# Designing a minibinder against a DUF7478 domain-containing protein

The surface covered by this 69-residue minibinder stretches across much of its target, a DUF7478 domain-containing protein from Chondromyces crocatus. It is rich in aromatic side chains, with acidic residues scattered among them. All structures and outcomes here were computed, and none was verified by experiment.

Target sequence: MCYSTCTTATDCVEANAPPLFDADNFACNQGRCENLGCKTTAECTATFGSQNFVCAQVPGSSYRACYETCTTAADCVEANAPPLFDADNFACNQGRCENLGCKTTAECTATFGSQNFVCEQVSGETYRACYQTCKAAADCVAPNAPSLFDADNYACDQGRCVETGCNTTAECTSTLKVQNVVCE

Starting binder: MEEVYVYALGRKYRAPYEKFIELLKFAIPMARILYSRDLKAYLVDSRDLGILYEIRAKMRVLGFEEVPN

Predicted structure:
């Protein structure tokens, strides 16, 4: 995996970073940048220029996210959204939009125009994702993909495309165009 | 051609709808994607900074253009 490296949290901050991604939003933990998320709702509203956000802790996690506010799940979607992003794919939970993911494989195949997708639960989460199906890792990548995204960086795991991460730090730095990263 | 707006790392990008669909194939198993009616834009969220960098790199490969907020 490509990890951002640091000596202090300020090393995690890009030039001209938005309020949500400044030094207060990171910890330097054992030489690695940890994204803490938002501290306050004001960071969300300042970064996006919208008052329809709240900063809240992600359930079961120390991470805090900017949630779009809602009254109903219909508030979380646009009228012409892909099938994967209609009101049935969201919950308005305590006034916060939560993406539940796909409900059925048909939502994945309709959205992508391809029968080579399945809807499955992400391990350890309630979220469900569309996974591309495969017979080999080469099925998961585009021709002439950049070094971090080529066949050496994928596995066909139980018929599903799974990113296995980087092989070298050079893959991270060249593809991500970020200097303070290492492959581990 | 319809254009879609996407925020990643707190920055705004645009691309044709078809390129957004290509991005989703990569991003959906890796991150949470939300929509804001006020912004008329999708938002890519992950606690994993490395994943946000990967998604931005993929957006660049797909021809997304960074635009002012």

Every swap is in the binder, and the residues it touches belong to the target.

## 1. Y17->F + R37->Q + D38->G

Y17, in the first helix, rested on P82. In a loop, R37 formed a salt bridge with D75 and D38 hydrogen-bonded to S50.

The combination was predicted to be strongly deleterious and gave no reliable pose. Removing both loop charges and adding a flexible glycine may have loosened a polar anchor.

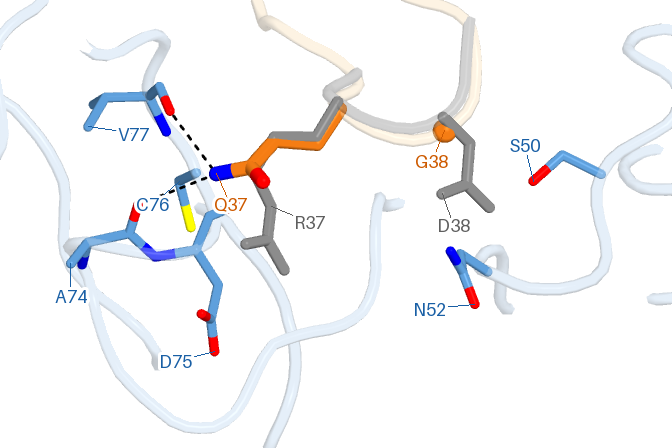
R37->Q and D38->G near target S50, N52 and D75, with old side chains gray, new ones orange and target residues blue. The close-ups each come from a single predicted structure, whose polar contacts are dashed; the text follows the consensus of the predictions, so the two can differ.

## 2. L24->I + I28->F + L43->V

In the first helix, L24 touched F85 and F112, while I28 lay against L84, F85, A129 and C130. Strand residue L43 met F48 and F53.

This candidate also came out as strongly deleterious, and the model could not place it convincingly. All the swaps kept hydrophobic character, so shape probably mattered.

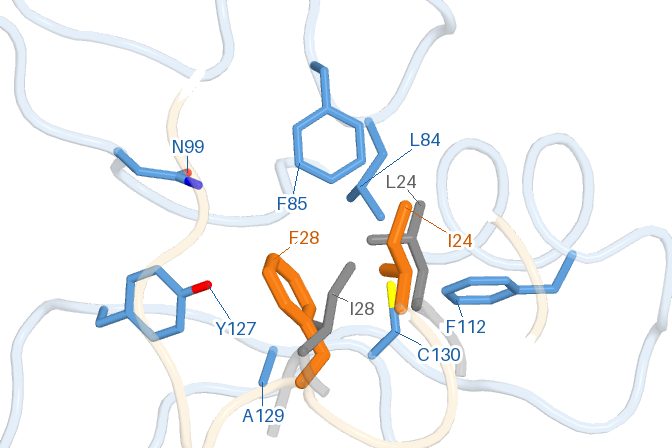
I28->F and L24->I beside target L84, F85, F112 and A129.

## 3. I33->V + V61->E

I33, in the third strand, contacted F85 and made a backbone hydrogen bond to N99. V61, in the second helix, only grazed P146.

The predicted effect was severely deleterious, leaving the pose uncertain. A shorter valine might cover F85 less well, though the pair was not separated.

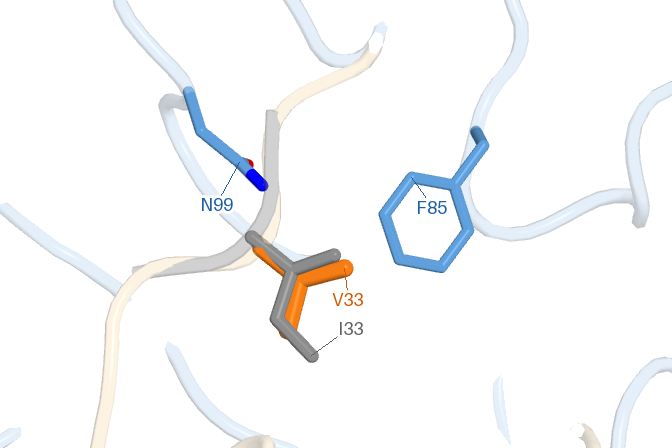
I33->V, laid onto the earlier design's pose, with target F85 and N99.

## 4. E2->R + G50->M + V61->E

E2, near the N-terminus, had no lasting partner. In the second helix, G50 hardly reached C2 and V61 skimmed P146.

These swaps were predicted to be beneficial, and the candidate became the best design so far. R2 formed a salt bridge with E78 and hydrogen-bonded to the N80 backbone. M50 lay across C2, Y3 and S4, and E61 settled against P146. Engaging underused surface plausibly helped. Since V61->E was tolerated here, I33->V looked the likelier problem in candidate 3.

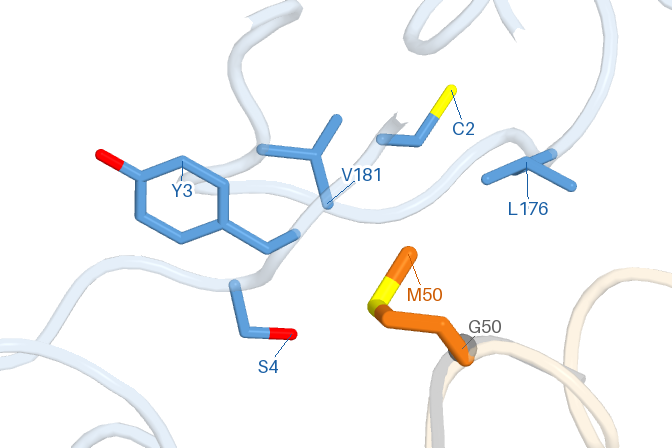
G50->M next to target C2, Y3 and S4.

## 5. I28->M + M30->E + L49->I

I28 occupied the patch around L84 and A129, nearby M30 brushed E163, and L49 in the second helix leaned on the target's F26.

The prediction was neutral, so nothing was kept. M28 traded F85 for G101, C102 and Y127, while I49 added F21. E30 put negative charge near E163, which may have offset the extra packing.

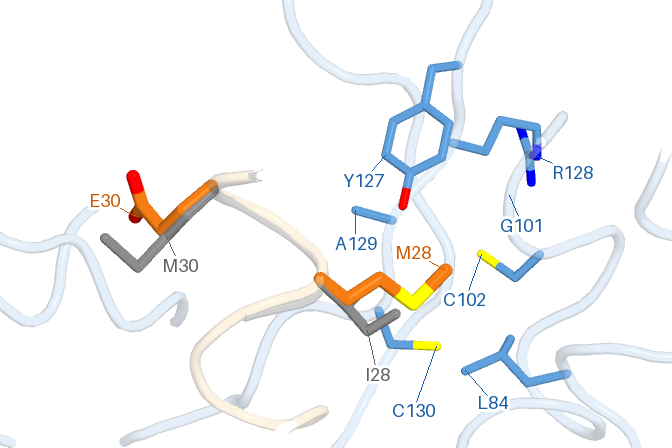
I28->M and M30->E, with target L84, Y127, A129 and C130.

## 6. Y7->F + L49->K + R56->H

Y7, in the first strand, touched F48. L49 covered the target's F26, and R56 paired with E14.

Together they were predicted to be highly deleterious, with no trustworthy pose. Lysine brought charge to an aromatic contact, and mostly uncharged histidine is a poor salt-bridge partner. Either could have contributed.

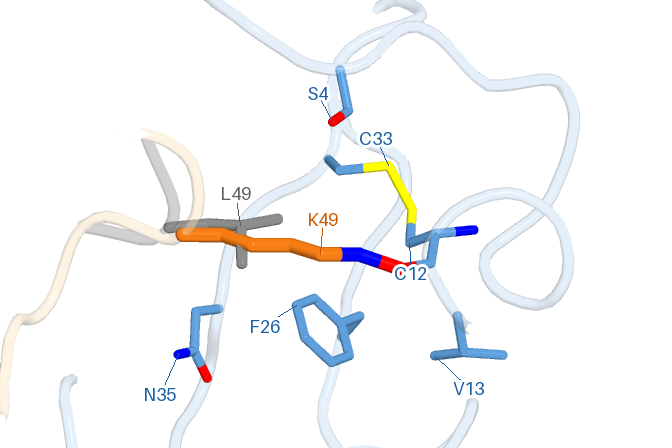
L49->K near target C12, F26 and C33.

## 7. K25->R + Y53->R

K25 in the first helix lay along F112 and F117, and Y53 in the second touched L176 and V178.

A strongly deleterious prediction followed, without a dependable pose. Both arginines faced nonpolar patches, where their charged tips would probably be costly to bury.

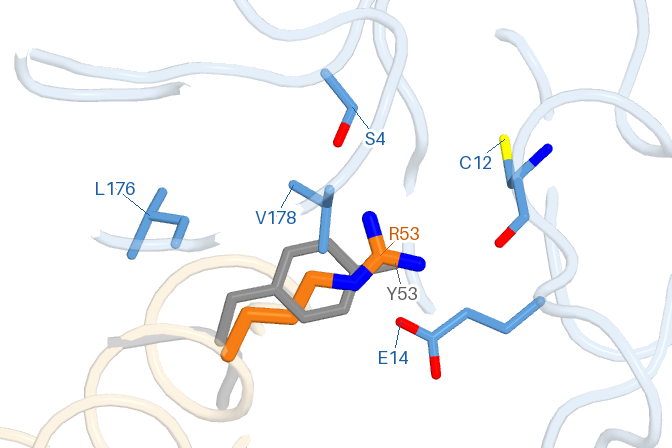
Y53->R, laid onto the earlier design's pose, near target L176 and V178.

## 8. I28->V + R47->E

I28 contacted L84, F85, A129 and C130. Loop residue R47 had a salt bridge to the target's E34, hydrogen-bonded to S61 and rested on Y63.

The pair was predicted to be beneficial, giving a new best design so far. V28 let go of C130 but held its other partners, including a backbone hydrogen bond to Y127. E47 kept S61 and Y63 while losing the salt bridge. These contacts do not explain the gain.

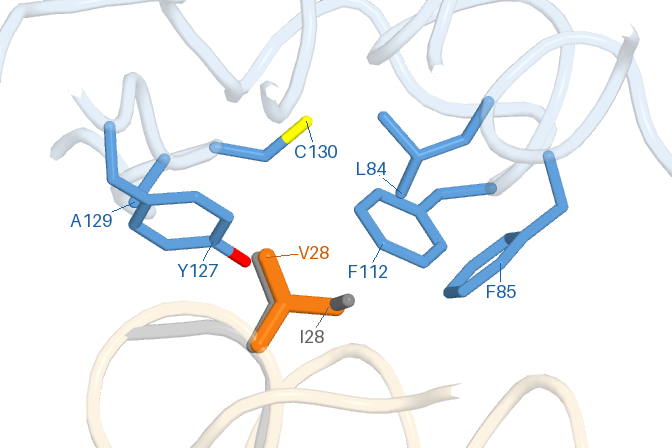
I28->V among target L84, F85, A129 and C130.

## 9. R2->E + L34->R

R2 engaged E78 and N80. L34, in the third strand, sat loosely near F90, C97 and N99.

This candidate was predicted to be neutral and was set aside. E2 had no stable contact, but R34 hydrogen-bonded to the C66 backbone and lay against Y67 and F90. A gain at one site may have balanced a loss at the other.

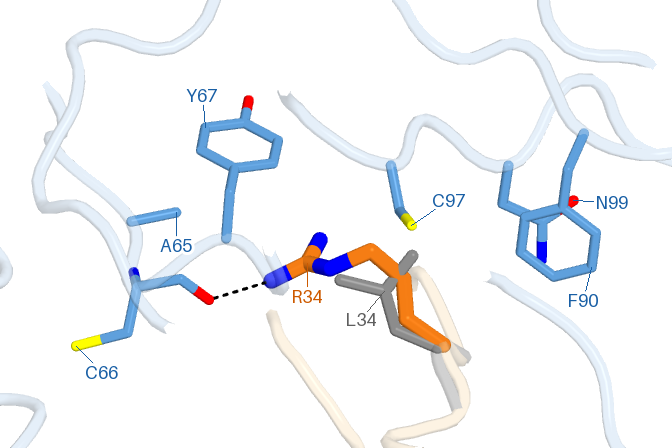
L34->R near target C66, Y67 and F90.

## 10. D38->V + A57->L

D38 hydrogen-bonded to S50, and A57 in the second helix nestled against F149, T175 and L176.

The computed outcome was sharply deleterious. V38 touched N52 but lost the hydrogen bond, and L57 retained only T175. Binder residues Y53, K58 and R60 lost L176, F149 and K177 respectively, suggesting that the bulkier leucine pushed the helix away.

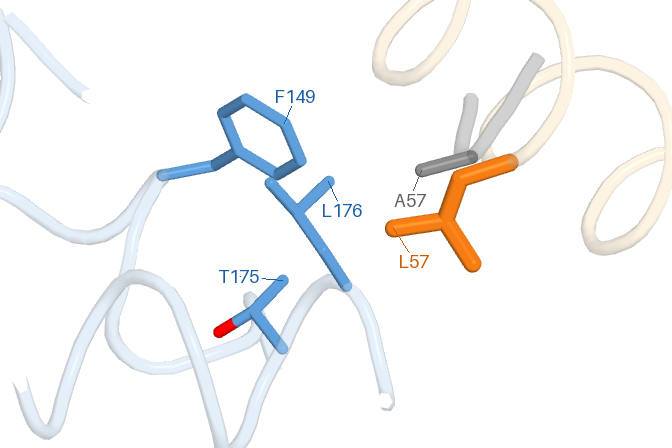
A57->L facing target F149, T175 and L176.

## 11. D45->A + E47->M

Strand residue D45 hydrogen-bonded to Y63, while E47 bonded to S61 and touched Y63.

The swaps proved neutral in the prediction and were not retained. A45 lost its contact, M47 kept only Y63, and the binder's S46 lost backbone hydrogen bonds to N35 and Y63. This polar network therefore seemed fairly dispensable.

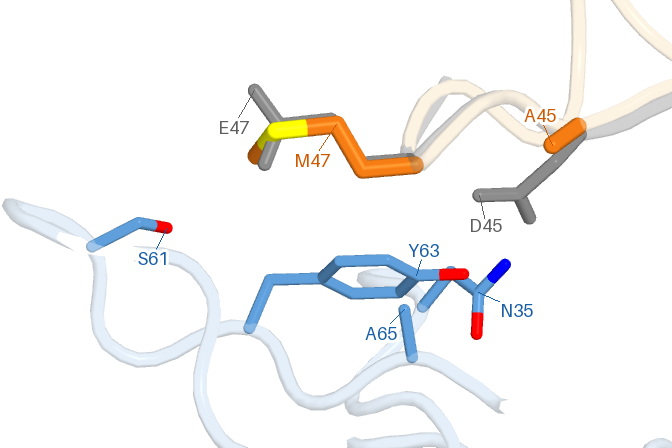
E47->M and D45->A near target N35, S61 and Y63.

## 12. L24->Y + D38->E

L24 sat against F85 and F112, and D38 bonded to S50.

This pairing was predicted to be strongly deleterious. Y24 added L84 and E38 added a hydrogen bond to N52. However, the binder's V28 lost L84 and its backbone bond to Y127, and R2 lost its bond to N80. Tyrosine may have crowded its neighbor, so new local contacts came at a price.

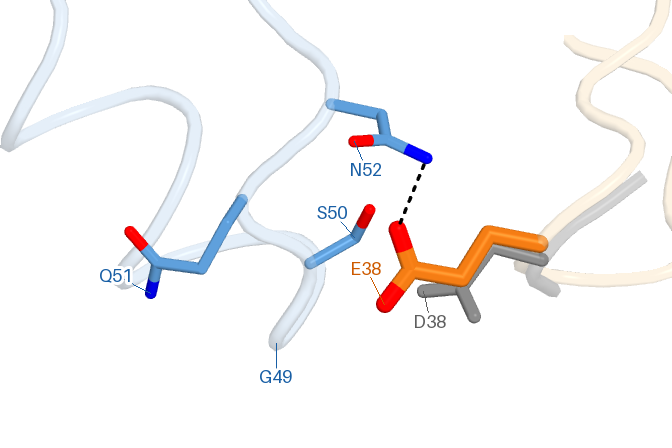
D38->E beside target S50 and N52.

## 13. V28->I + E47->R + M50->G

V28 touched L84, F85 and A129, E47 met S61 and Y63, and M50 covered C2, Y3 and S4.

Restoring these starting residues was predicted to be deleterious. I28 regained C130 and R47 its salt bridge with E34, but G50 left its patch nearly bare. Lost methionine packing may have contributed, as may undoing candidate 8.

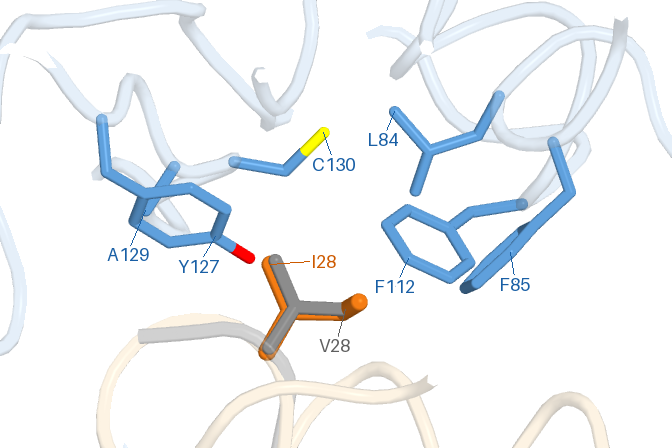
V28->I with target L84, F85, A129 and C130.

## 14. K25->A + L34->N

K25 lay on F112 and F117, and L34 made only glancing contact with F90, C97 and N99.

The prediction was beneficial, making this the best design so far. A25 kept both phenylalanines, so lysine's length and charge seemed unnecessary. N34 hydrogen-bonded to E68 and the C97 backbone and touched F90. Like arginine earlier, it offered hydrogen-bond donors that leucine's side chain lacks, though either swap could account for the gain.

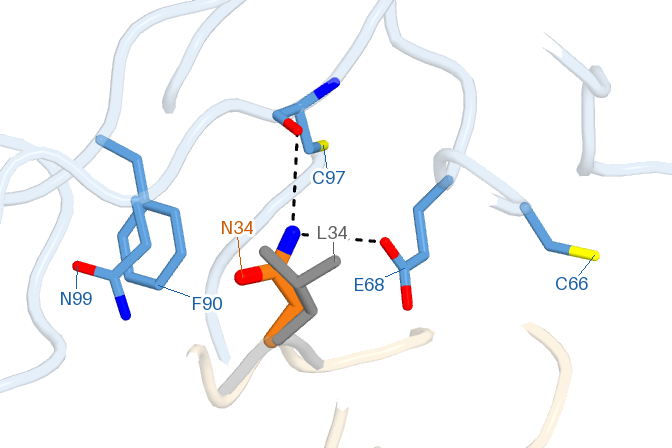
L34->N among target E68, F90 and C97.

## 15. R2->E + E47->R

R2 held E78 and N80, while E47 contacted S61 and Y63.

These reversals were predicted to be strongly deleterious. E2 lost both partners, and R47 kept S61 and Y63 without recovering the salt bridge to E34. Unlike in candidate 9, no new contact made up for losing R2, which may explain the difference.

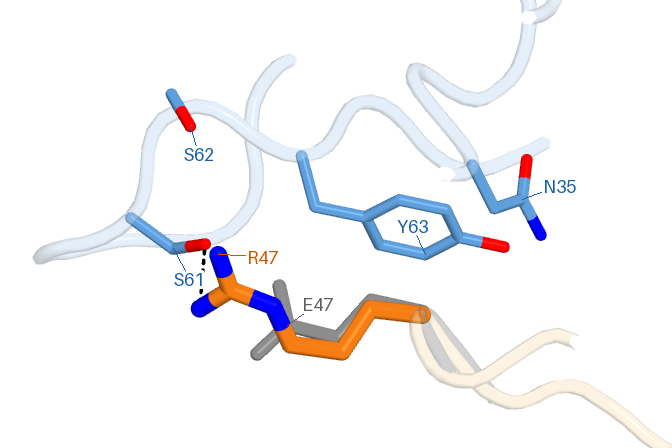
E47->R near target S61 and Y63.

## The final design and what the target wants

Candidate 14 was the overall best, with a confidently modelled interface and a large predicted improvement over the start. It carried E2->R + K25->A + I28->V + L34->N + R47->E + G50->M + V61->E.

Final binder: MREVYVYALGRKYRAPYEKFIELLAFAVPMARINYSRDLKAYLVDSEDLMILYEIRAKMRELGFEEVPN

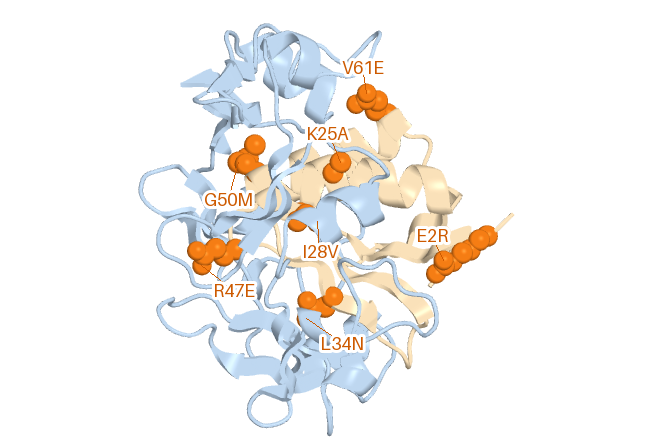
The final complex, with the target pale blue, the binder pale orange and side chains that differ from the start as orange spheres.

Because swaps came in groups, preferences at single positions remain inferences. The predictions favor close-fitting nonpolar side chains on the target's hydrophobic patches: binder L24, A25, V28 and I33 over the F85 and F112 region, and L43 on F48 and F53. Along the second helix, they favor leucine or isoleucine at 49, methionine at 50, tyrosine at 53 and a small alanine at 57.

Among polar contacts, they favor binder R2 facing E78, N34 bonding to E68 and the C97 backbone, D38 at S50, and R56 paired with E14. Binder positions 45 and 47 appeared more forgiving, although glutamate at 47 fared better than arginine in the combinations tried.

The predictions argue against aromatic bulk at binder positions 24 and 28, a larger residue at 57, shortening I33, replacing D38, and positive charge at 25, 49 or 53, where the target offers a nonpolar surface.